Researcher: The target is the ribonuclease VapC from Prosthecobacter: MVLADTNVWVDFLKGKNSDQRLGQMLWAGEIVTHWIVIGELAVGGLANRGQFLSDLRELERVEAATERESLVLIENRKLYGRGIRWNDVQLLASCLIHHVPLWTHDRRLHDAAMELGCAWQG

The starting binder is a nanobody: QVQLVEYGGGSVQAGGYLRLSCVASGSSISDYDLGWYRQAPGKERELVASIFIFGGTYYADSVKGRFTISRDNAKNTVYLQMNSLKPEDTAVYYCAAKGRGRRGYIYWGQGTQVTVSS

Backbone model:
Amino acid sequence: MVLADTNVWVDFLKGKNSDQRLGQMLWAGEIVTHWIVIGELAVGGLANRGQFLSDLRELERVEAATERESLVLIENRKLYGRGIRWNDVQLLASCLIHHVPLWTHDRRLHDAAMELGCAWQG
Amino acid sequence: QVQLVEYGGGSVQAGGYLRLSCVASGSSISDYDLGWYRQAPGKERELVASIFIFGGTYYADSVKGRFTISRDNAKNTVYLQMNSLKPEDTAVYYCAAKGRGRRGYIYWGQGTQVTVSS
């Protein structure tokens, strides 16, 4: 089970990703979602918006880390001053707590996930 | 719950085209992610293309750019347009449906033979 970050979904929906792996993994039931990712996709320009958001809600979900857990992660792992966004930290924290690999196309977030031991390397 | 029947298989020369259709009954295809698999003799069944409820598509690398999956909800039918056919596309093609929120369970059609000769 792998948590796909917002930019992985965006690349898939726009057809810019020559790697068809998200589609394969969606069909196989290997992708989990997160309320942060759902929210970020929801504010974007979506084709077939209602159906897409409904389908995302049907996917298995990683339980979100609390505010406290996310803030503790920032401090203990020194994630400040590195250009990592608050939403990114929440994904990292959720993935660490629930032992779910994080898949992202953002190099900076991927490097942080590698450091923390939760990067999906597939 | 959903029953699937494939049509449109047959024999064709390399470079030709075929259009497969899969007619569903018992449920609306609007409730399913839909896919096409194929199985060549002595090979494992492989996913060729899928179309998700939200409209996104997937294609295996071996068929990308040549095959197109589509659906017509009014006719309760999913299609596979197969262009620029090659002998290695020879297989039994199966229509598949996966319910929303389900993992690992697939409703299958009976299959239709596609044969591509040199």
């Amino acid at each position: 089970m792998v948590l796909a970050d917002t930019n992985v979904w965006v690349d898939f929906l726009k057809g810019k990703n020559s790697d068809q792996r998200l589609g394969q993994m969606l069909w196989a039931g290997e992708i989990v979602t997160h309320w942060i990712v759902i929210g970020e996709l929801a504010v974007g320009g979506l084709a077939n918006r209602g159906q897409f958001l409904s389908d995302l809600r049907e996917l298995e979900r990683v339980e979100a880390a609390t505010e406290r857990e996310s803030l503790v992660l920032i401090e203990n792992r020194k994630l400040y001053g590195r250009g990592i966004r608050w939403n990114d930290v929440q994904l990292l924290a959720s993935c660490l707590i629930h032992h779910v690999p994080l898949w992202t196309h953002d190099r900076r977030l991927h490097d942080a996930a590698m450091e923390l031991g939760c990067a999906w390397q597939g | 719950q959903v029953q699937l029947v494939e049509y449109g298989g047959g024999s064709v020369q390399a470079g030709g085209y075929l259009r497969l259709s899969c007619v569903a009954s018992g449920s609306s295809i609007s409730d399913y992610d839909l896919g096409w698999y194929r199985q060549a003799p002595g090979k494992e069944r492989e996913l060729v293309a899928s179309i998700f409820i939200f409209g996104g598509t997937y294609y295996a690398d071996s068929v990308k750019g040549r095959f197109t999956i589509s659906r017509d909800n009014a006719k309760n039918t999913v299609y596979l347009q197969m262009n620029s056919l090659k002998p290695e596309d020879t297989a039994v093609y199966y229509c598949a449906a996966k319910g929303r929120g389900r993992r690992g369970y697939i409703y299958w059609g009976q299959g239709t033979q596609v044969t591509v000769s040199s």

Where do they meet?

Modeller: On a mostly helical patch of the target that includes F12, L13, L26, W27, Q51 and D55. The binder contributes all three CDR loops and some framework. Numbering is sequential along each chain, not an antibody scheme. All structures and binding outcomes here are computed, and none has been measured.

Researcher: How would G35->A, in the binder's CDR1, change engagement with the target?

Modeller: It is predicted to strengthen it, so this candidate becomes the parent, the best design so far. Glycine only grazes target W27, while alanine's methyl packs against it. That may outweigh losing two links to target D55, from binder F54's backbone and R100.

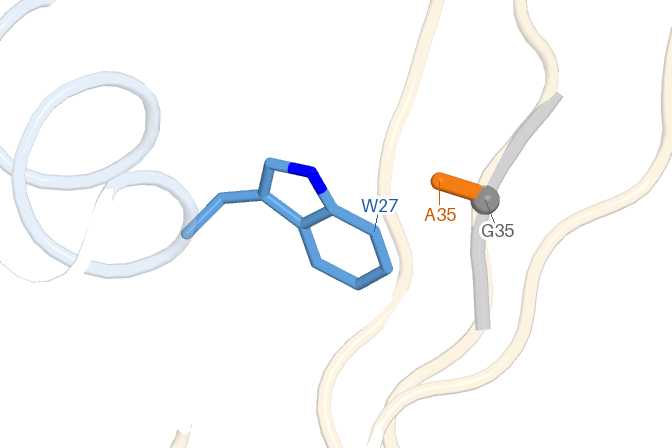
G35->A beside target W27, with the old side chain gray, the new one orange and target residues blue. Here and below, any dashes link polar atoms that lie close in one sampled model; some don't hold up in repeat predictions, and the text doesn't count them.

Researcher: Is D33->K, also in CDR1, a help or a hindrance?

Modeller: A large predicted hindrance, so the parent stays. Lysine keeps the packing on target W27 and removes a negative charge near target D55, and two salt bridges form elsewhere. Binder F54 loses target L26, but the contacts don't readily explain such a drop.

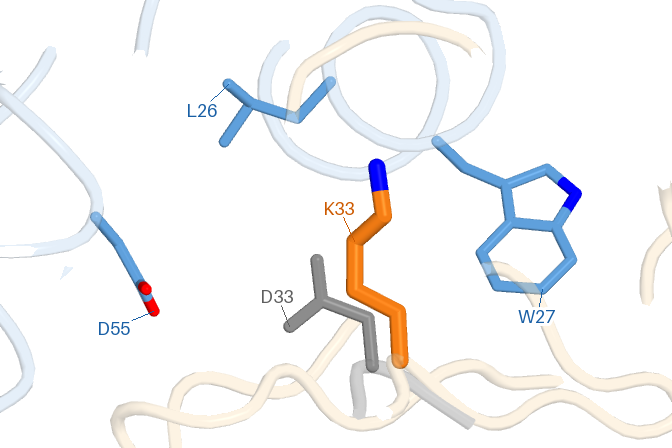
D33->K with target L26, W27 and D55.

Researcher: Is D33->R/F54->W a weaker or stronger partner?

Modeller: Neither, in the model, so it isn't kept. Arginine adds a hydrogen bond to target L26's backbone. In CDR2, tryptophan retains phenylalanine's packing on target F12, L13, F52 and D55, but trades L26 for Q51. Binder F52 loses target W27. Gains and losses may cancel.

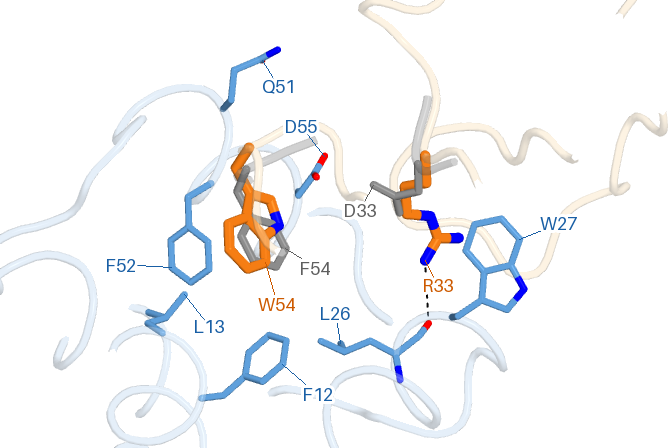
D33->R/F54->W with target F12, L13, L26, W27, Q51, F52 and D55.

Researcher: How would L34->M in CDR1 affect engagement?

Modeller: Predicted engagement is about unchanged, and the parent stays. Both hydrophobic side chains only brush target W27.

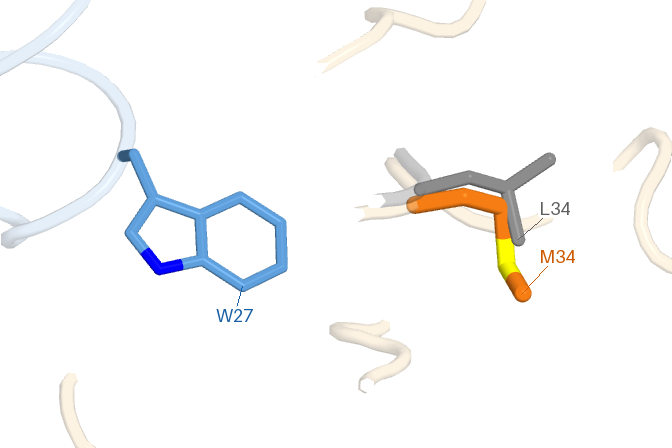
L34->M near target W27.

Researcher: Your verdict on A35->G/I53->T?

Modeller: A large predicted help, and the new parent. Glycine gives up the packing on target W27. In CDR2, threonine packs on target Q51 as isoleucine does, but adds hydrogen bonds to Q51 and D55, which suggests a hydroxyl suits these polar neighbours. Binder F54 gains target Q51, and both lost D55 links return. With glycine restored, I53->T is the only difference from the start, so it accounts for the gain over that design.

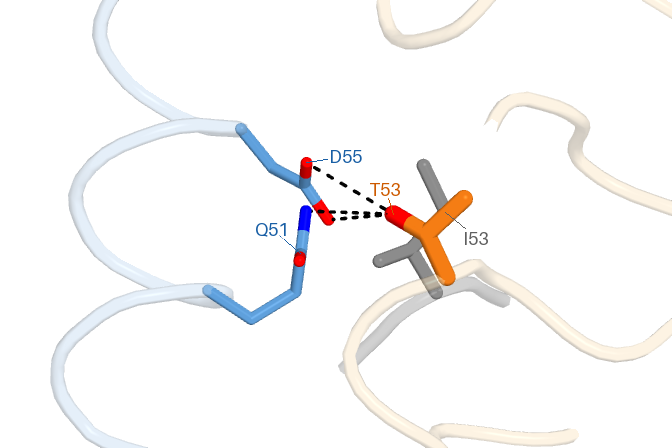
I53->T with target Q51 and D55.

Researcher: Is G35->R/K98->Y weaker or stronger?

Modeller: Far weaker by prediction, and it is dropped. In the parent, CDR3's K98 packs on target W27 and hydrogen-bonds to its backbone. The candidate has no reliably modelled placement, so its contacts are unknown. Crowding around W27 is plausible, but neither edit can be singled out.

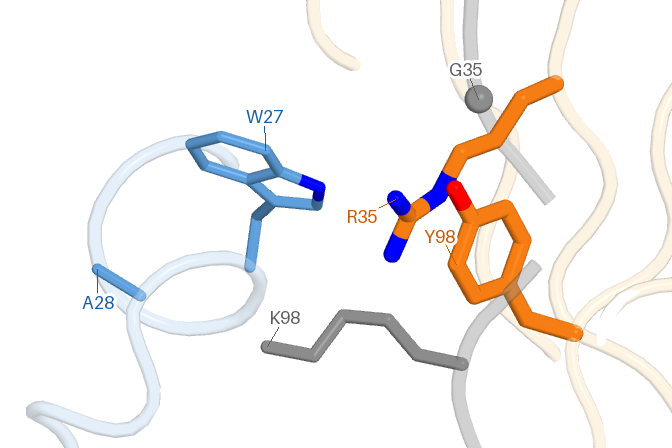
G35->R/K98->Y with target W27 and A28.

Researcher: What does D33->N/L34->M do to engagement?

Modeller: It strengthens predicted engagement, and both edits enter the parent. The contacts offer no explanation: position 33 still packs on target W27, and 34 still skims it. Since L34->M alone makes little difference in an earlier parent, I suspect the asparagine, which sheds a negative charge near an acidic patch while keeping aspartate's size.

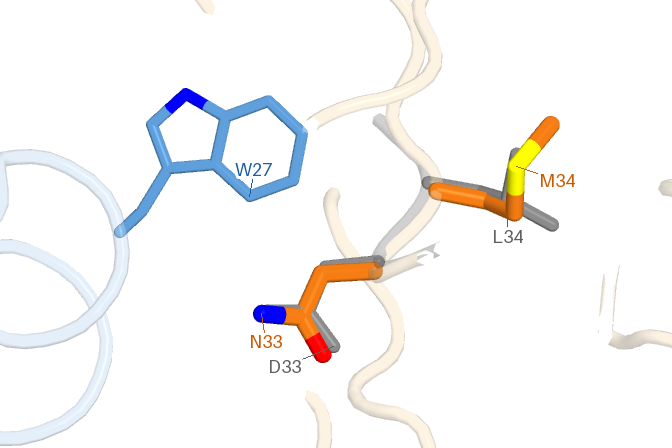
D33->N/L34->M beside target W27.

Researcher: Does N33->Y/F54->Y help or hinder?

Modeller: It hinders greatly in the model, so it isn't kept. Y33 adds packing on target D55, but Y54 loses target L26 and the backbone hydrogen bond to D55. Binder T53 also loses its hydrogen bond to target Q51. Bulk at 33 or a hydroxyl in 54's largely hydrophobic pocket could be responsible.

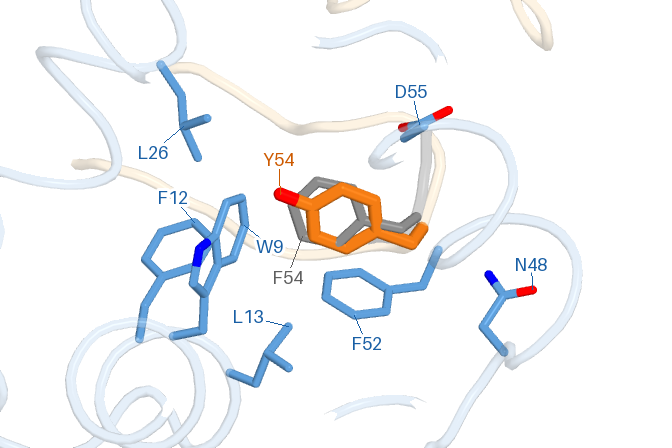
F54->Y with target W9, F12, L13, L26, N48, F52 and D55.

Researcher: Would N33->K/T53->V make a weaker or stronger partner?

Modeller: A much weaker one, as computed, and the parent stands. Valine has threonine's shape without the hydroxyl, so it packs on target Q51 but loses both hydrogen bonds. Lysine bonds to target L26's backbone, while binder F54 again loses L26. Lysine at 33 also fares badly alone, so valine can't take all the blame.

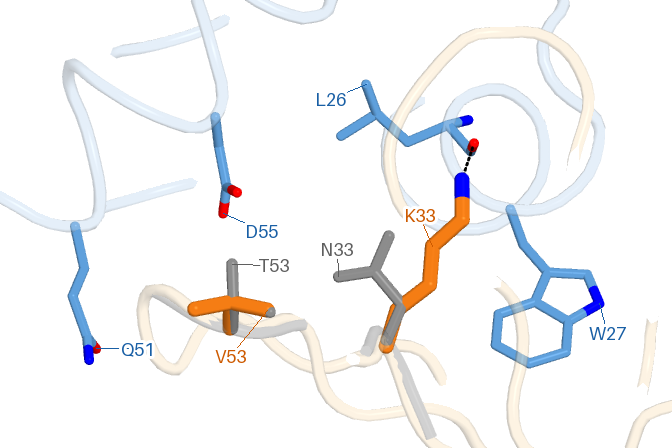
N33->K/T53->V with target L26, W27, Q51 and D55.

Researcher: How would G56->N in CDR2 alter engagement?

Modeller: Hardly at all, by prediction, so glycine stays. It only grazes target F12, whereas asparagine packs on F12 and L13 and hydrogen-bonds to F12's backbone. The extra contacts bring no evident benefit.

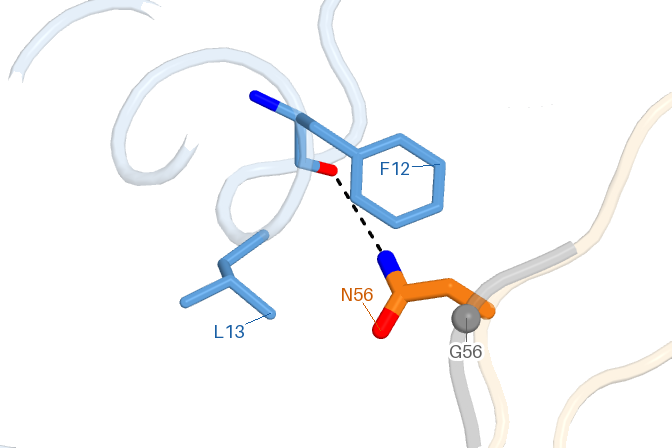
G56->N with target F12 and L13.

Researcher: Is G56->N/Y105->P a help or a hindrance?

Modeller: Neither is predicted, and the parent stays. Asparagine now packs only on target F12. Position 105, in CDR3, has no consistent target contact as either residue, which may explain its tolerance.

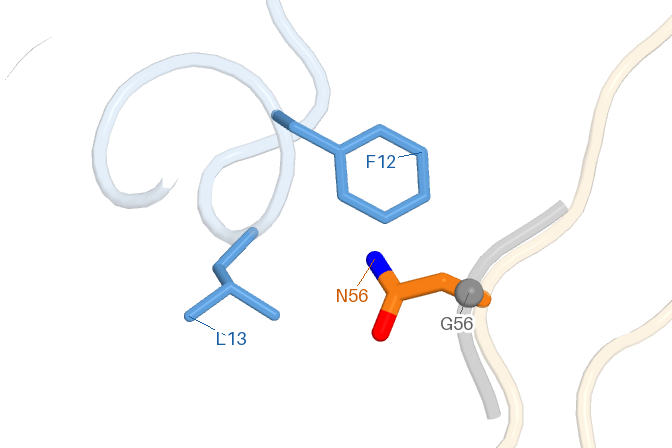
G56->N, from the candidate that also carries Y105->P, with target F12 and L13.

Researcher: And is G56->N/T57->A weaker or stronger?

Modeller: About equal in the model, so it isn't adopted. Position 57 remains at the fringe of the interface, near target F12. Asparagine packs on target F12 and L13, this time bonding to L13's backbone. Its shifting hydrogen bond suggests it has no firm anchor.

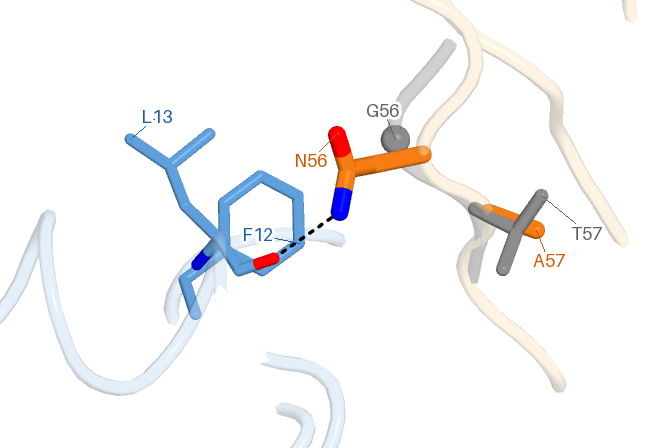
G56->N/T57->A with target F12 and L13.

Researcher: How would S30->Y/F54->V change engagement?

Modeller: It sharply weakens predicted engagement and is discarded. In CDR1, Y30 reaches target Q51, where serine has no lasting contact, while binder T53 loses Q51. Valine picks up target W9 but gives up F12, L13, L26, N48 and Q51. It is probably too small to replace the ring, though the tyrosine may contribute to the loss.

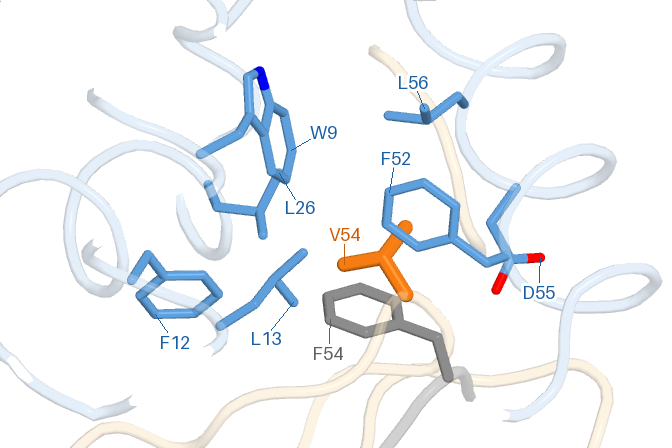
F54->V with target W9, F12, L13, L26, F52, D55 and L56.

Researcher: What is your verdict on Y58->P/R100->M?

Modeller: A predicted hindrance, so the parent stays. In CDR3, methionine packs on target D55, E58 and L59, but cannot make arginine's salt bridge to D55 and loses its hydrogen bond to S54. In CDR2, proline keeps target Q20 and G23 but loses Q24. Binder F54 also loses target L26 and Q51. Either edit could be costly.

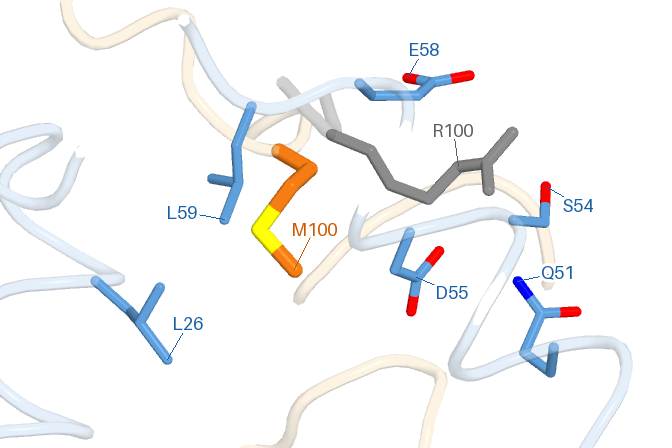
R100->M with target L26, Q51, S54, D55, E58 and L59.

Researcher: Is F52->Y/Y58->F a weaker or stronger partner?

Modeller: Weaker, the model suggests, so it isn't kept. Binder Y52, in CDR2, hydrogen-bonds to the backbone of target G23 and W27 but stops packing on F12 and G23. F58 keeps tyrosine's contacts. That hints that the new bonds don't repay the lost packing, though neither edit is isolated.

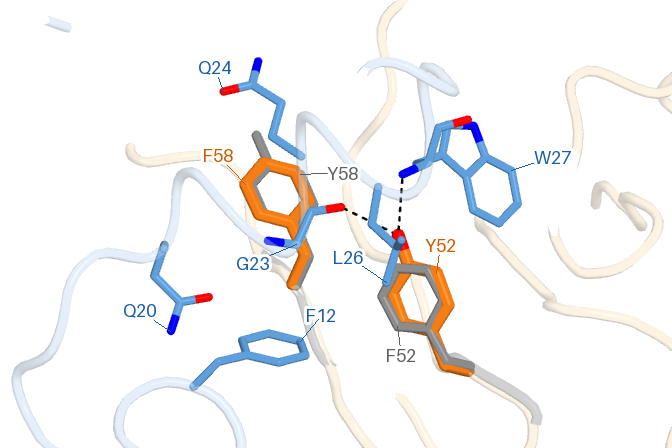
F52->Y/Y58->F with target F12, Q20, G23, Q24, L26 and W27.

Researcher: What would G35->T do to engagement?

Modeller: It greatly weakens predicted engagement, and glycine stays. Threonine packs on target W27, but binder S50 loses that ring, and new contacts from binder R102 don't compensate. Since alanine helps in the starting design, there may be room for a methyl but not a branched side chain.

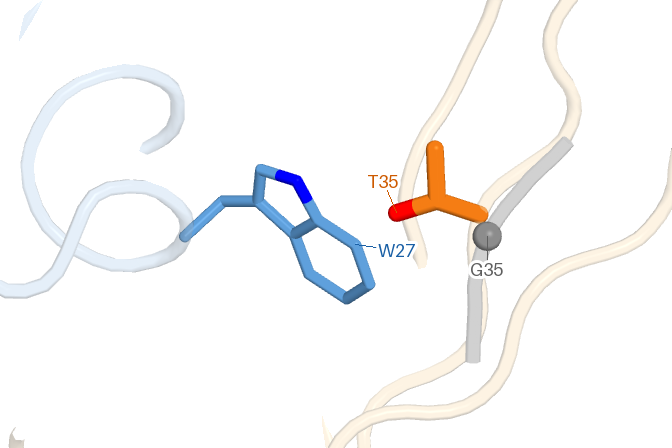
G35->T beside target W27.

Researcher: Which design comes out best overall?

Modeller: The one carrying D33->N/L34->M/I53->T. It has a confidently modelled interface and is predicted to bind far better than the start: QVQLVEYGGGSVQAGGYLRLSCVASGSSISDYNMGWYRQAPGKERELVASIFTFGGTYYADSVKGRFTISRDNAKNTVYLQMNSLKPEDTAVYYCAAKGRGRRGYIYWGQGTQVTVSS

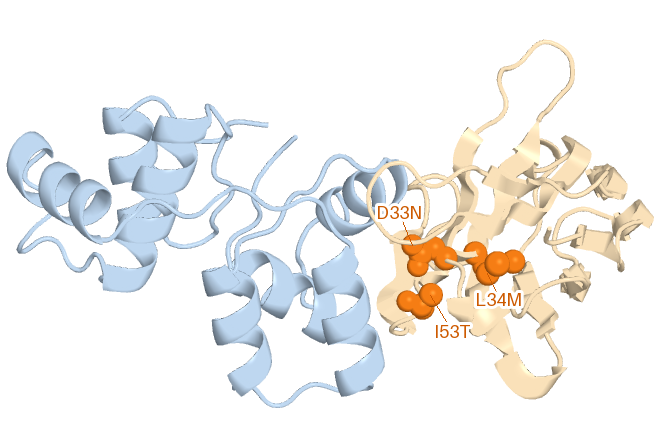
The final complex, with the target pale blue, the binder pale orange and side chains that differ from the start as orange spheres.

Researcher: So what does this target want from a binder?

Modeller: The predictions favor a close fit around target W27, supplied by binder N33, Y37, L47, S50, F52 and K98. Position 35 does best with glycine or alanine, and 33 with a compact, neutral side chain.

They favor phenylalanine at binder 54, against target F12, L13, L26 and F52, though tryptophan is tolerated alongside R33. The clearest gain is threonine at binder 53, whose hydroxyl can reach target Q51 and D55. The best design also keeps binder R100 paired with target D55, and binder Y58 lying along target Q20, G23 and Q24. The edits tried at binder 34, 56, 57 and 105 show little effect.

The predictions argue against lysine at 33 and threonine or arginine at 35, and against valine at 53, valine or tyrosine at 54, and replacing F52, Y58, K98 or R100. Apart from K33 and T35, those warnings come from paired edits and are less certain. Above all, the predictions favor preserving the fit around target W27 and binder F54 over simply adding contacts.